# Nanobody changes at the surface of an aspartate racemase

The starting design is a 112-residue nanobody (VHH) modelled against an aspartate racemase from Gammaproteobacteria.

Target sequence: MSSLIGILGGMGPLATVDFVTKIINQTPATRDQDHLPLLVHSVPQIPDRTACLLENKESPLKALLQGLNTLISGGAGCIAIPCNTAHYWYEPLAKASSVPILHIARACAEALAQEKVTSVGLLATDGTLKAGFYARELAESGIRLTIPEATLQRRVMEGIYLVKSGSVEQGARLLDDCMAEMLELGVDRVILGCTEIPFALDTIGSAHASLGMDATKALAAACVQWHHNRQMAVAVAVAA

Starting nanobody: EVQLVESGGGLVQAGGSLRLSCVASGIRISYNHLAWYRQPPGNERDWVATINFAKTEYADSVKGRFTVSRDNAKNTLYLQMNSLEPEDTATYYCWDGYRPIWGQGTLVTVSS

Modelled complex:
């Protein structure tokens, strides 16, 4: 049973670095050897996930499967994919994988359920909304989901793609306005369901951050928990 | 608190059948990488069967005799064991590889 966590990243590249930082920051450690062993495969060439889903452009599935196989061949015992929209392909990836793939929306739903949260908003790409996996995972945890209406959602998309194109401060200010509008709908928390959103909001020091459920941070916490559980599982198994 | 609890083990005659259950509490069972393992007395823990979404896989020693299945509404993983042999005697463990976590085990004894 490998302790190595494989990270299939590059979607986007800055969000991948942010994800690794969040794993490190959430790991209880007093020395380097207490940290999680990671194999990071950053593949920015993976075709755009939303363009595939909404514009019938090149599917990322083949590139995702290739990246998955690279990590498994490298000895990964568990896979994390720090990209919300990529989870549209979760089932075919998980079926092809000999090791577990952690699910970003399940990580969010389980964290929110532990906090007794029952009502959430979601800021995400159009592709993530269309994919429906957040609605499914939240419903299984008894959590009601509110999504932006069309006008607000167009501004969310604009903000996300400004960040992806390198206009980080401009995108962050737009996303902060969208966050405030979601909160005015009366939800308890807002899931930040695109890996660029929490990164961008942190860059500008957003005052709304405490009411965000950072999906990247939730997935990072799931990686830390997976490693802990693995260590405990090895200790329980006599022959392992 | 999250745990897996197996049941359905016991003493059975060779050629008989048993159905093992594994109920998850404190969390919903995973869609993938659910498995059964067994540990014969004095031996290491051996893989028996895996269910990953709808795809099932079996150790050669149990193919055709054992069937793994899942009931998501009951939060339960099953192992149907038919045509049992004395060599099937072991403590059977439920495994959720997504967590990961072991169950506590249920003893199956197959008498000749």
């Amino acid at each position: 049973m490998s302790s190595l966590i494989g990270i299939l990243g590059g979607m986007g590249p800055l969000a991948t670095v942010d994800f690794v930082t969040k794993i490190i920051n959430q790991t209880p450690a007093t020395r380097d050897q207490d940290h999680l062993p990671l194999l990071v495969h950053s593949v920015p060439q993976i075709p755009d996930r939303t363009a595939c889903l909404l514009e019938n452009k090149e599917s990322p599935l083949k590139a995702l499967l290739q990246g998955l196989n690279t990590l498994i061949s490298g000895g990964a015992g568990c896979i994390a994919i720090p990209c919300n929209t990529a989870h549209y392909w979760y089932e075919p990836l998980a079926k092809a994988s000999s090791v577990p793939i952690l699910h970003i929306a399940r990580a969010c739903a389980e964290a929110l359920a532990q906090e007794k949260v029952t009502s959430v908003g979601l800021l995400a790409t159009d592709g993530t909304l269309k994919a429906g996996f957040y609605a499914r995972e939240l419903a299984e945890s008894g959590i009601r989901l509110t999504i932006p209406e069309a006008t607000l959602q167009r501004r969310v998309m604009e903000g996300i793609y400004l960040v992806k194109s390198g206009s980080v401060e401009q995108g962050a200010r737009l996303l902060d306005d969208c966050m405030a509008e979601m909160l005015e709908l009366g939800v308890d928390r807002v899931i930040l369901g695109c890996t660029e959103i929490p990164f961008a909001l942190d860059t500008i020091g957003s005052a709304h951050a405490s009411l965000g459920m950072d999906a990247t941070k939730a997935l990072a916490a799931a990686c830390v928990q997976w490693h802990h559980n693995r260590q405990m599982a090895v200790a329980v198994a006599v022959a392992a | 608190e999250v745990q897996l609890v197996e049941s359905g083990g016991g003493l059975v005659q060779a050629g008989g059948s048993l159905r093992l259950s594994c109920v998850a509490s404190g969390i919903r069972i995973s869609y993938n990488h659910l498995a059964w393992y067994r540990q014969p007395p004095g031996n290491e823990r051996d893989w028996v069967a895996t269910i990953n979404f709808a795809k099932t896989e079996y150790a050669d020693s149990v193919k055709g005799r054992f069937t793994v299945s899942r009931d998501n509404a009951k939060n339960t993983l099953y192992l149907q064991m038919n045509s049992l042999e004395p060599e099937d005697t072991a403590t059977y463990y439920c495994w959720d590889g997504y967590r990961p976590i072991w169950g506590q085990g249920t003893l199956v004894t197959v008498s000749s």

Numbering is sequential along each chain, not by an antibody scheme. The binder's CDR3 lies across target L102, R106, E110 and the helix bearing W226 to A233, and framework residues extend the contact to target A237. CDR1 reaches target R106, E140 and the loop at S98 to P100, while CDR2 meets the target helix bearing Y90 to K95. All structures and binding outcomes here come from computation, not measurement.

## 1. R99E

Problem: A colleague thinks the R99E design binds more poorly than the starting design. Do the predictions agree?

Solution: Yes, predicted binding is far weaker. Binder R99 forms a salt bridge with target E110 and a backbone hydrogen bond to N229, despite lying near the positive R106. With glutamate, no reliable pose emerges. Repulsion from E110 probably outweighs any attraction to R106.

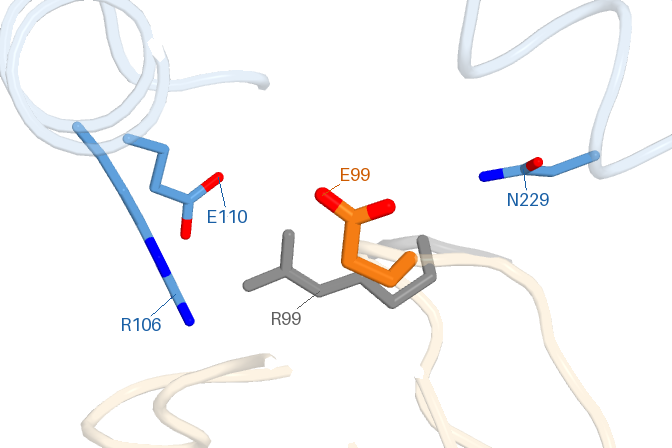
R99E laid onto the earlier pose, with the old side chain gray, the new one orange, and target R106, E110 and N229 blue. The close-ups each come from a single predicted structure, whose polar contacts are dashed; only those that persist from model to model count as bonds in the text.

## 2. Y98R

Problem: If the Y98R design were built, would it outbind the starting design?

Solution: Probably not; it is predicted to fall far short. Binder Y98 rests against target L102 and R106 and hydrogen-bonds to the H103 backbone. The arginine design cannot be placed with confidence. Losing the ring's packing is a likely cause, perhaps compounded by positive charge beside R106.

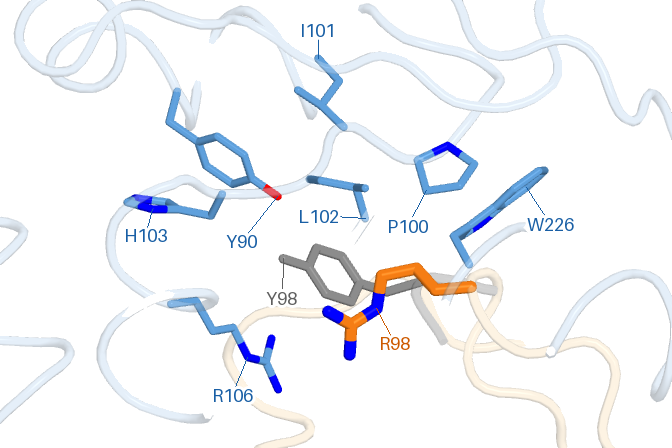
Y98R overlaid on the earlier pose, among target residues including L102, H103 and R106.

## 3. P100Q

Problem: What does P100Q do to affinity for the target?

Solution: It lowers predicted affinity. Binder P100 nestles against target W226, N229 and R230. Glutamine keeps those neighbours and adds a hydrogen bond to R230, while binder R28 gains a salt bridge with target E140. However, binder W102 loses its hydrogen bond to the target A233 backbone. Proline's rigid ring may hold CDR3 in a shape worth more than the new bonds.

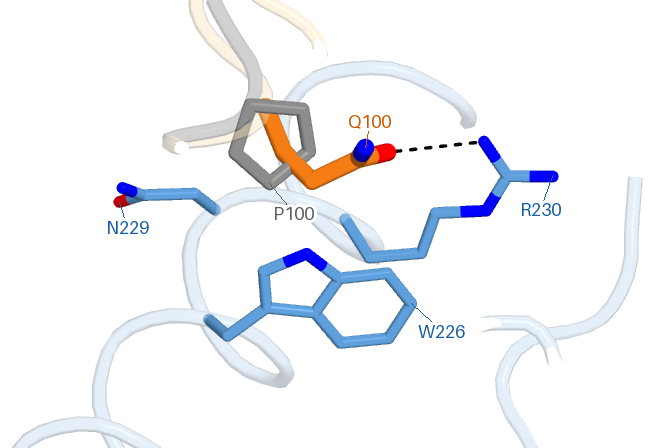
P100Q beside target W226, N229 and R230.

## 4. P100T

Problem: Could P100T cost the binder some of its grip?

Solution: Yes, the modelled grip loosens greatly. Proline's fit against target W226, N229 and R230 gives way to an uncertain pose. Threonine is close to proline in size, which suggests that ring shape or backbone restraint matters more than volume.

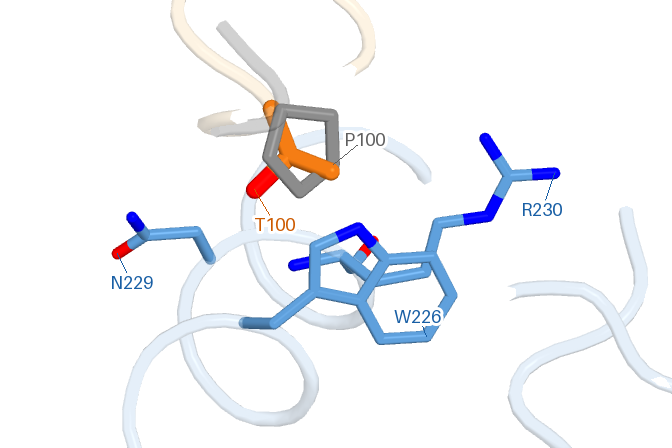
P100T with target W226, N229 and R230.

## 5. Y98I

Problem: Is Y98I likely to reinforce the interaction?

Solution: No, it is predicted to undermine it severely. No dependable pose remains to show what replaces tyrosine's contacts with target L102, H103 and R106. Hydrophobicity alone seems insufficient, since isoleucine offers neither a flat ring nor a hydroxyl.

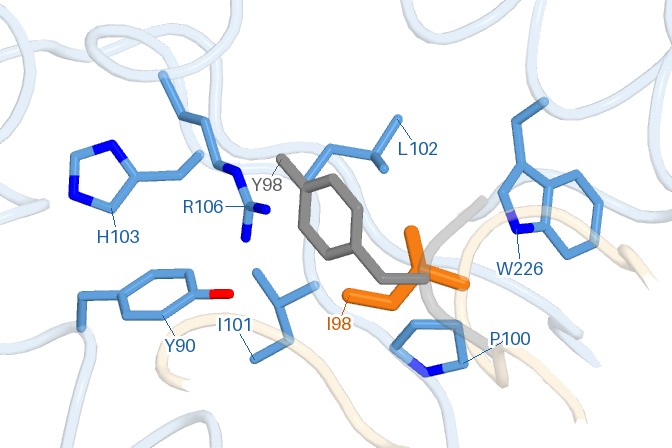
Y98I laid onto the earlier pose, near target L102, H103 and R106.

## 6. S30E

Problem: Is a colleague justified in expecting S30E to bind more poorly than the starting design?

Solution: Yes, computed binding is much poorer. Binder S30 only grazes target R106, and the glutamate design has no trustworthy pose. That light contact does not explain so large a loss. A longer, negative side chain might crowd CDR1 or repel the nearby target E140.

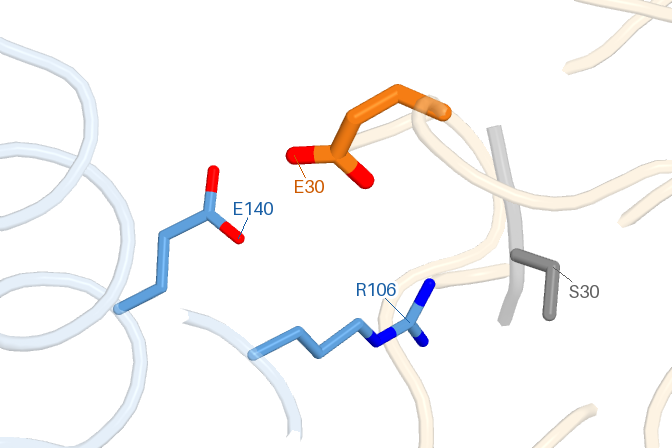
S30E overlaid on the earlier pose, with target R106 and E140.

## 7. Y98T

Problem: Assuming Y98T were made, would it beat the starting design at binding?

Solution: Probably not; it is expected to fall short. Threonine merely brushes target P100, L102 and W226, without tyrosine's close packing or its bond to the H103 backbone. Binder R28 also loses its backbone hydrogen bond to target R106. Arginine, isoleucine and threonine all fare worse, suggesting that this site suits tyrosine's aromatic shape and hydrogen bonding.

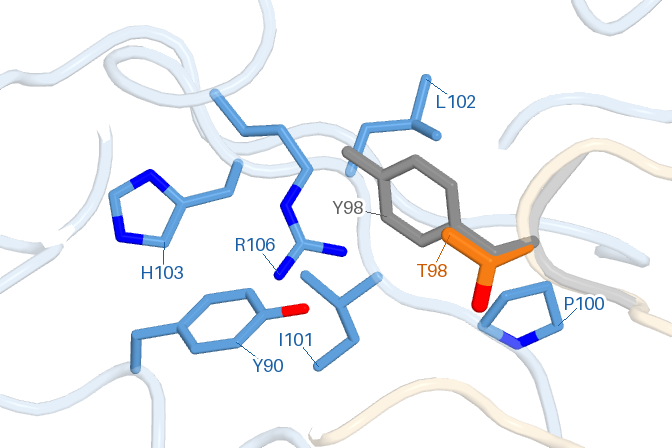
Y98T among target residues including P100, L102, H103 and R106.

## 8. I27T

Problem: What effect does I27T have on affinity?

Solution: It raises computed affinity, and this becomes the best design so far. In CDR1, binder I27 makes no consistent contact with the target, while threonine lightly touches target E110. A smaller, polar residue may sit more comfortably at this charged edge, though such faint contact hardly explains the gain. I27T is carried forward.

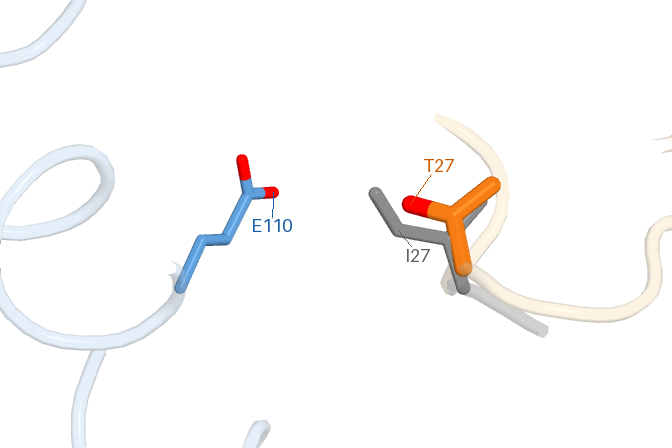
I27T near target E110.

## 9. Y31V

Problem: Could adding Y31V loosen the grip of the I27T design?

Solution: No, the predicted grip stays about the same. Binder Y31 lies against target R106 and hydrogen-bonds to E140. Valine keeps no lasting contact, but binder N32 regains a hydrogen bond to target Y90 seen in the starting design. Tyrosine's contacts appear dispensable, or are offset by that adjustment. Y31V is not kept.

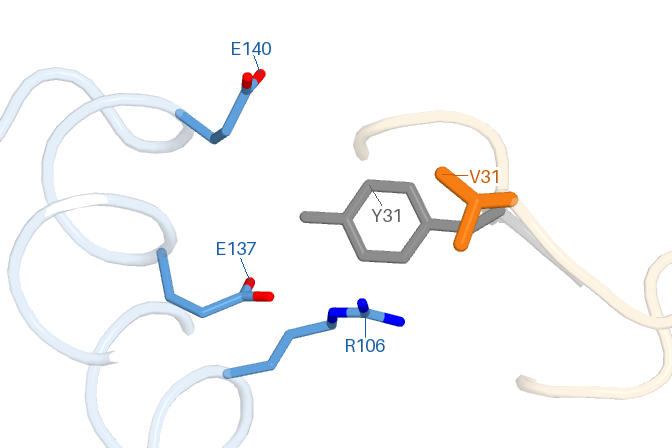
Y31V with target R106, E137 and E140.

## 10. P100R

Problem: Is P100R likely to strengthen the interaction of the best design so far?

Solution: No, the modelled interaction is far weaker. Where proline fits against target W226, N229 and R230, arginine yields no convincing pose. Like glutamine and threonine, it removes the ring, and its length and positive charge near R230 may add to the cost.

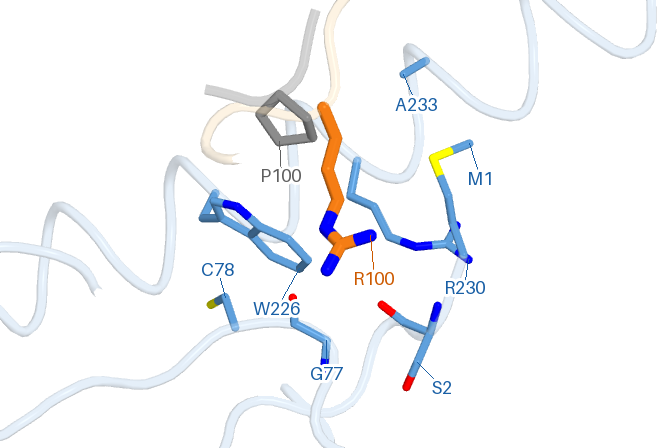
P100R laid onto the earlier pose, near target residues including W226, R230 and A233.

## 11. F53Y

Problem: A colleague suspects that F53Y binds more poorly than the best design so far. Is that so?

Solution: No, it is predicted to bind more strongly. Both rings at this CDR2 position lie against target E91, A94 and K95. The added hydroxyl may suit a helix surface flanked by charges, but no new bond appears to account for the gain. The best design so far is now I27T+F53Y.

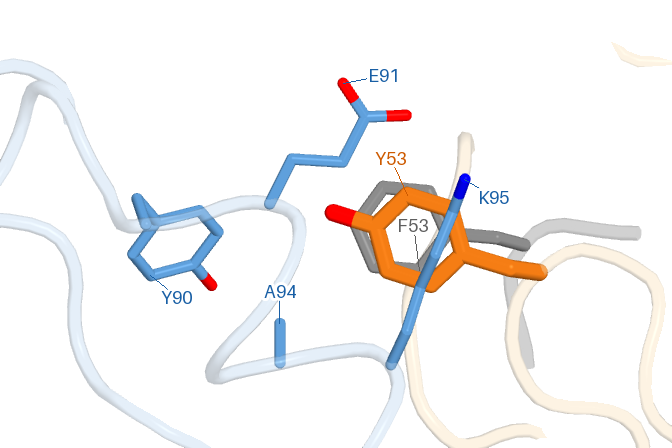
F53Y beside target Y90, E91, A94 and K95.

## 12. G97F

Problem: If G97F were added, would the design outbind I27T+F53Y?

Solution: Probably not; its computed binding is weaker. Binder G97 makes a backbone hydrogen bond to target W226. Phenylalanine preserves it and adds contact with target M1 and P100. Meanwhile, binder H33 loses its hydrogen bond to the target S97 backbone and its packing against target V99 and P100. The bulky ring plausibly displaces H33 from that loop.

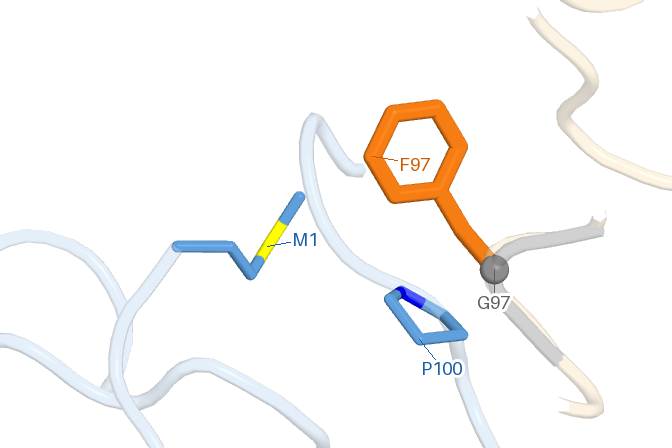
G97F with target M1 and P100.

## 13. G97S

Problem: What does G97S do to the affinity of the best design so far?

Solution: It raises predicted affinity. Serine keeps the backbone hydrogen bond to target W226 and settles against target P100, a contact that binder H33 gives up. Binder R28 gains a salt bridge with target E137 and a backbone hydrogen bond to R106, although this brings the arginines' like charges close. A small side chain seems to fit where phenylalanine crowds, and the R28 contacts may contribute. I27T+F53Y+G97S is carried forward.

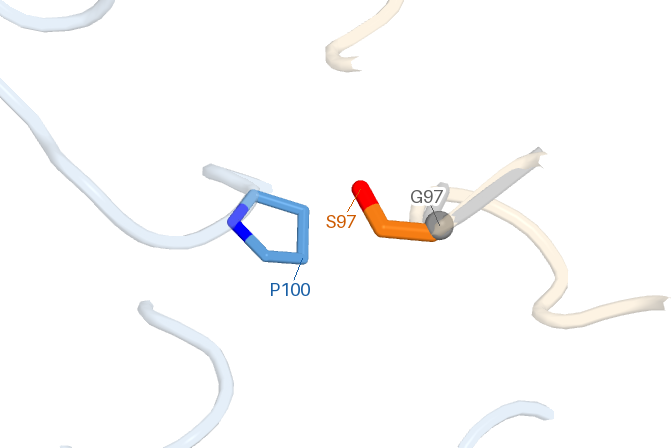
G97S beside target P100.

## 14. Y53F

Problem: Could Y53F cost the best design so far some of its hold on the target?

Solution: Yes, the modelled hold loosens. Phenylalanine meets target E91, A94 and K95 just as tyrosine does, so the contacts again leave the difference unexplained. The preference for the hydroxyl persists with serine at binder position 97, and Y53 stays.

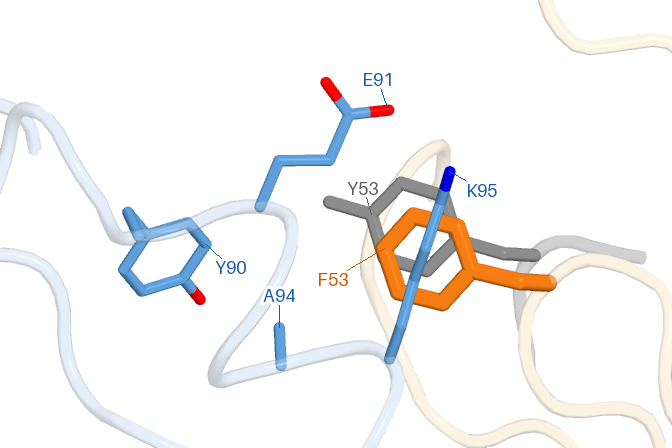
Y53F with target Y90, E91, A94 and K95.

## 15. P100S

Problem: Is P100S likely to reinforce the interaction of the best design so far?

Solution: No, it is predicted to weaken it greatly. Serine still touches target W226 and N229, but trades packing against R230 for a hydrogen bond to its backbone. Binder Y98 gains contact with target P100 and I101, and binder W102 with target M1. However, binder R28 loses its hydrogen bond to target R106, binder R45 leaves target A237, and W102 loses its bond to the target A233 backbone. These scattered shifts suggest that proline helps position the wider interface.

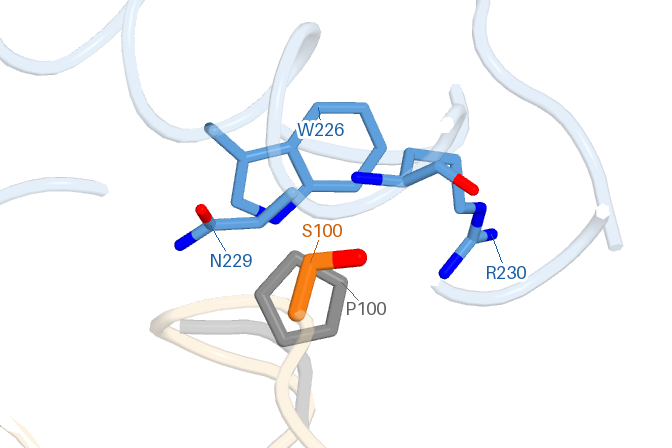
P100S beside target W226, N229 and R230.

## The best design and what the target wants

The best design overall is I27T+F53Y+G97S. It has a confidently modelled interface and is predicted to bind far better than the start.

Its sequence: EVQLVESGGGLVQAGGSLRLSCVASGTRISYNHLAWYRQPPGNERDWVATINYAKTEYADSVKGRFTVSRDNAKNTLYLQMNSLEPEDTATYYCWDSYRPIWGQGTLVTVSS

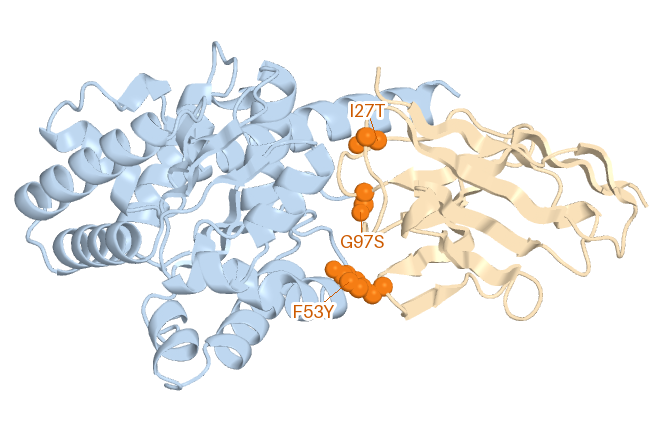
The whole final complex, with the target pale blue, the binder pale orange, and the side chains changed by I27T+F53Y+G97S as orange spheres.

The predictions favor preserving the core of CDR3: tyrosine at binder position 98 against target L102, H103 and R106, arginine at 99 paired with target E110, and proline at 100 against target W226, N229 and R230. Binder W95, W102 and R45 extend the interface along target A233 to A237, and binder R28 reaches target R106 and E137, though none of these binder positions is varied.

Around that core, the predictions favor modest changes that add a hydroxyl: threonine at binder position 27, tyrosine at 53 and serine at 97. Position 31 accepts either tyrosine or valine. They disfavor glutamate at 30 or 99, a bulky ring at 97, and every tested replacement of binder Y98 or P100, even those that add a hydrogen bond.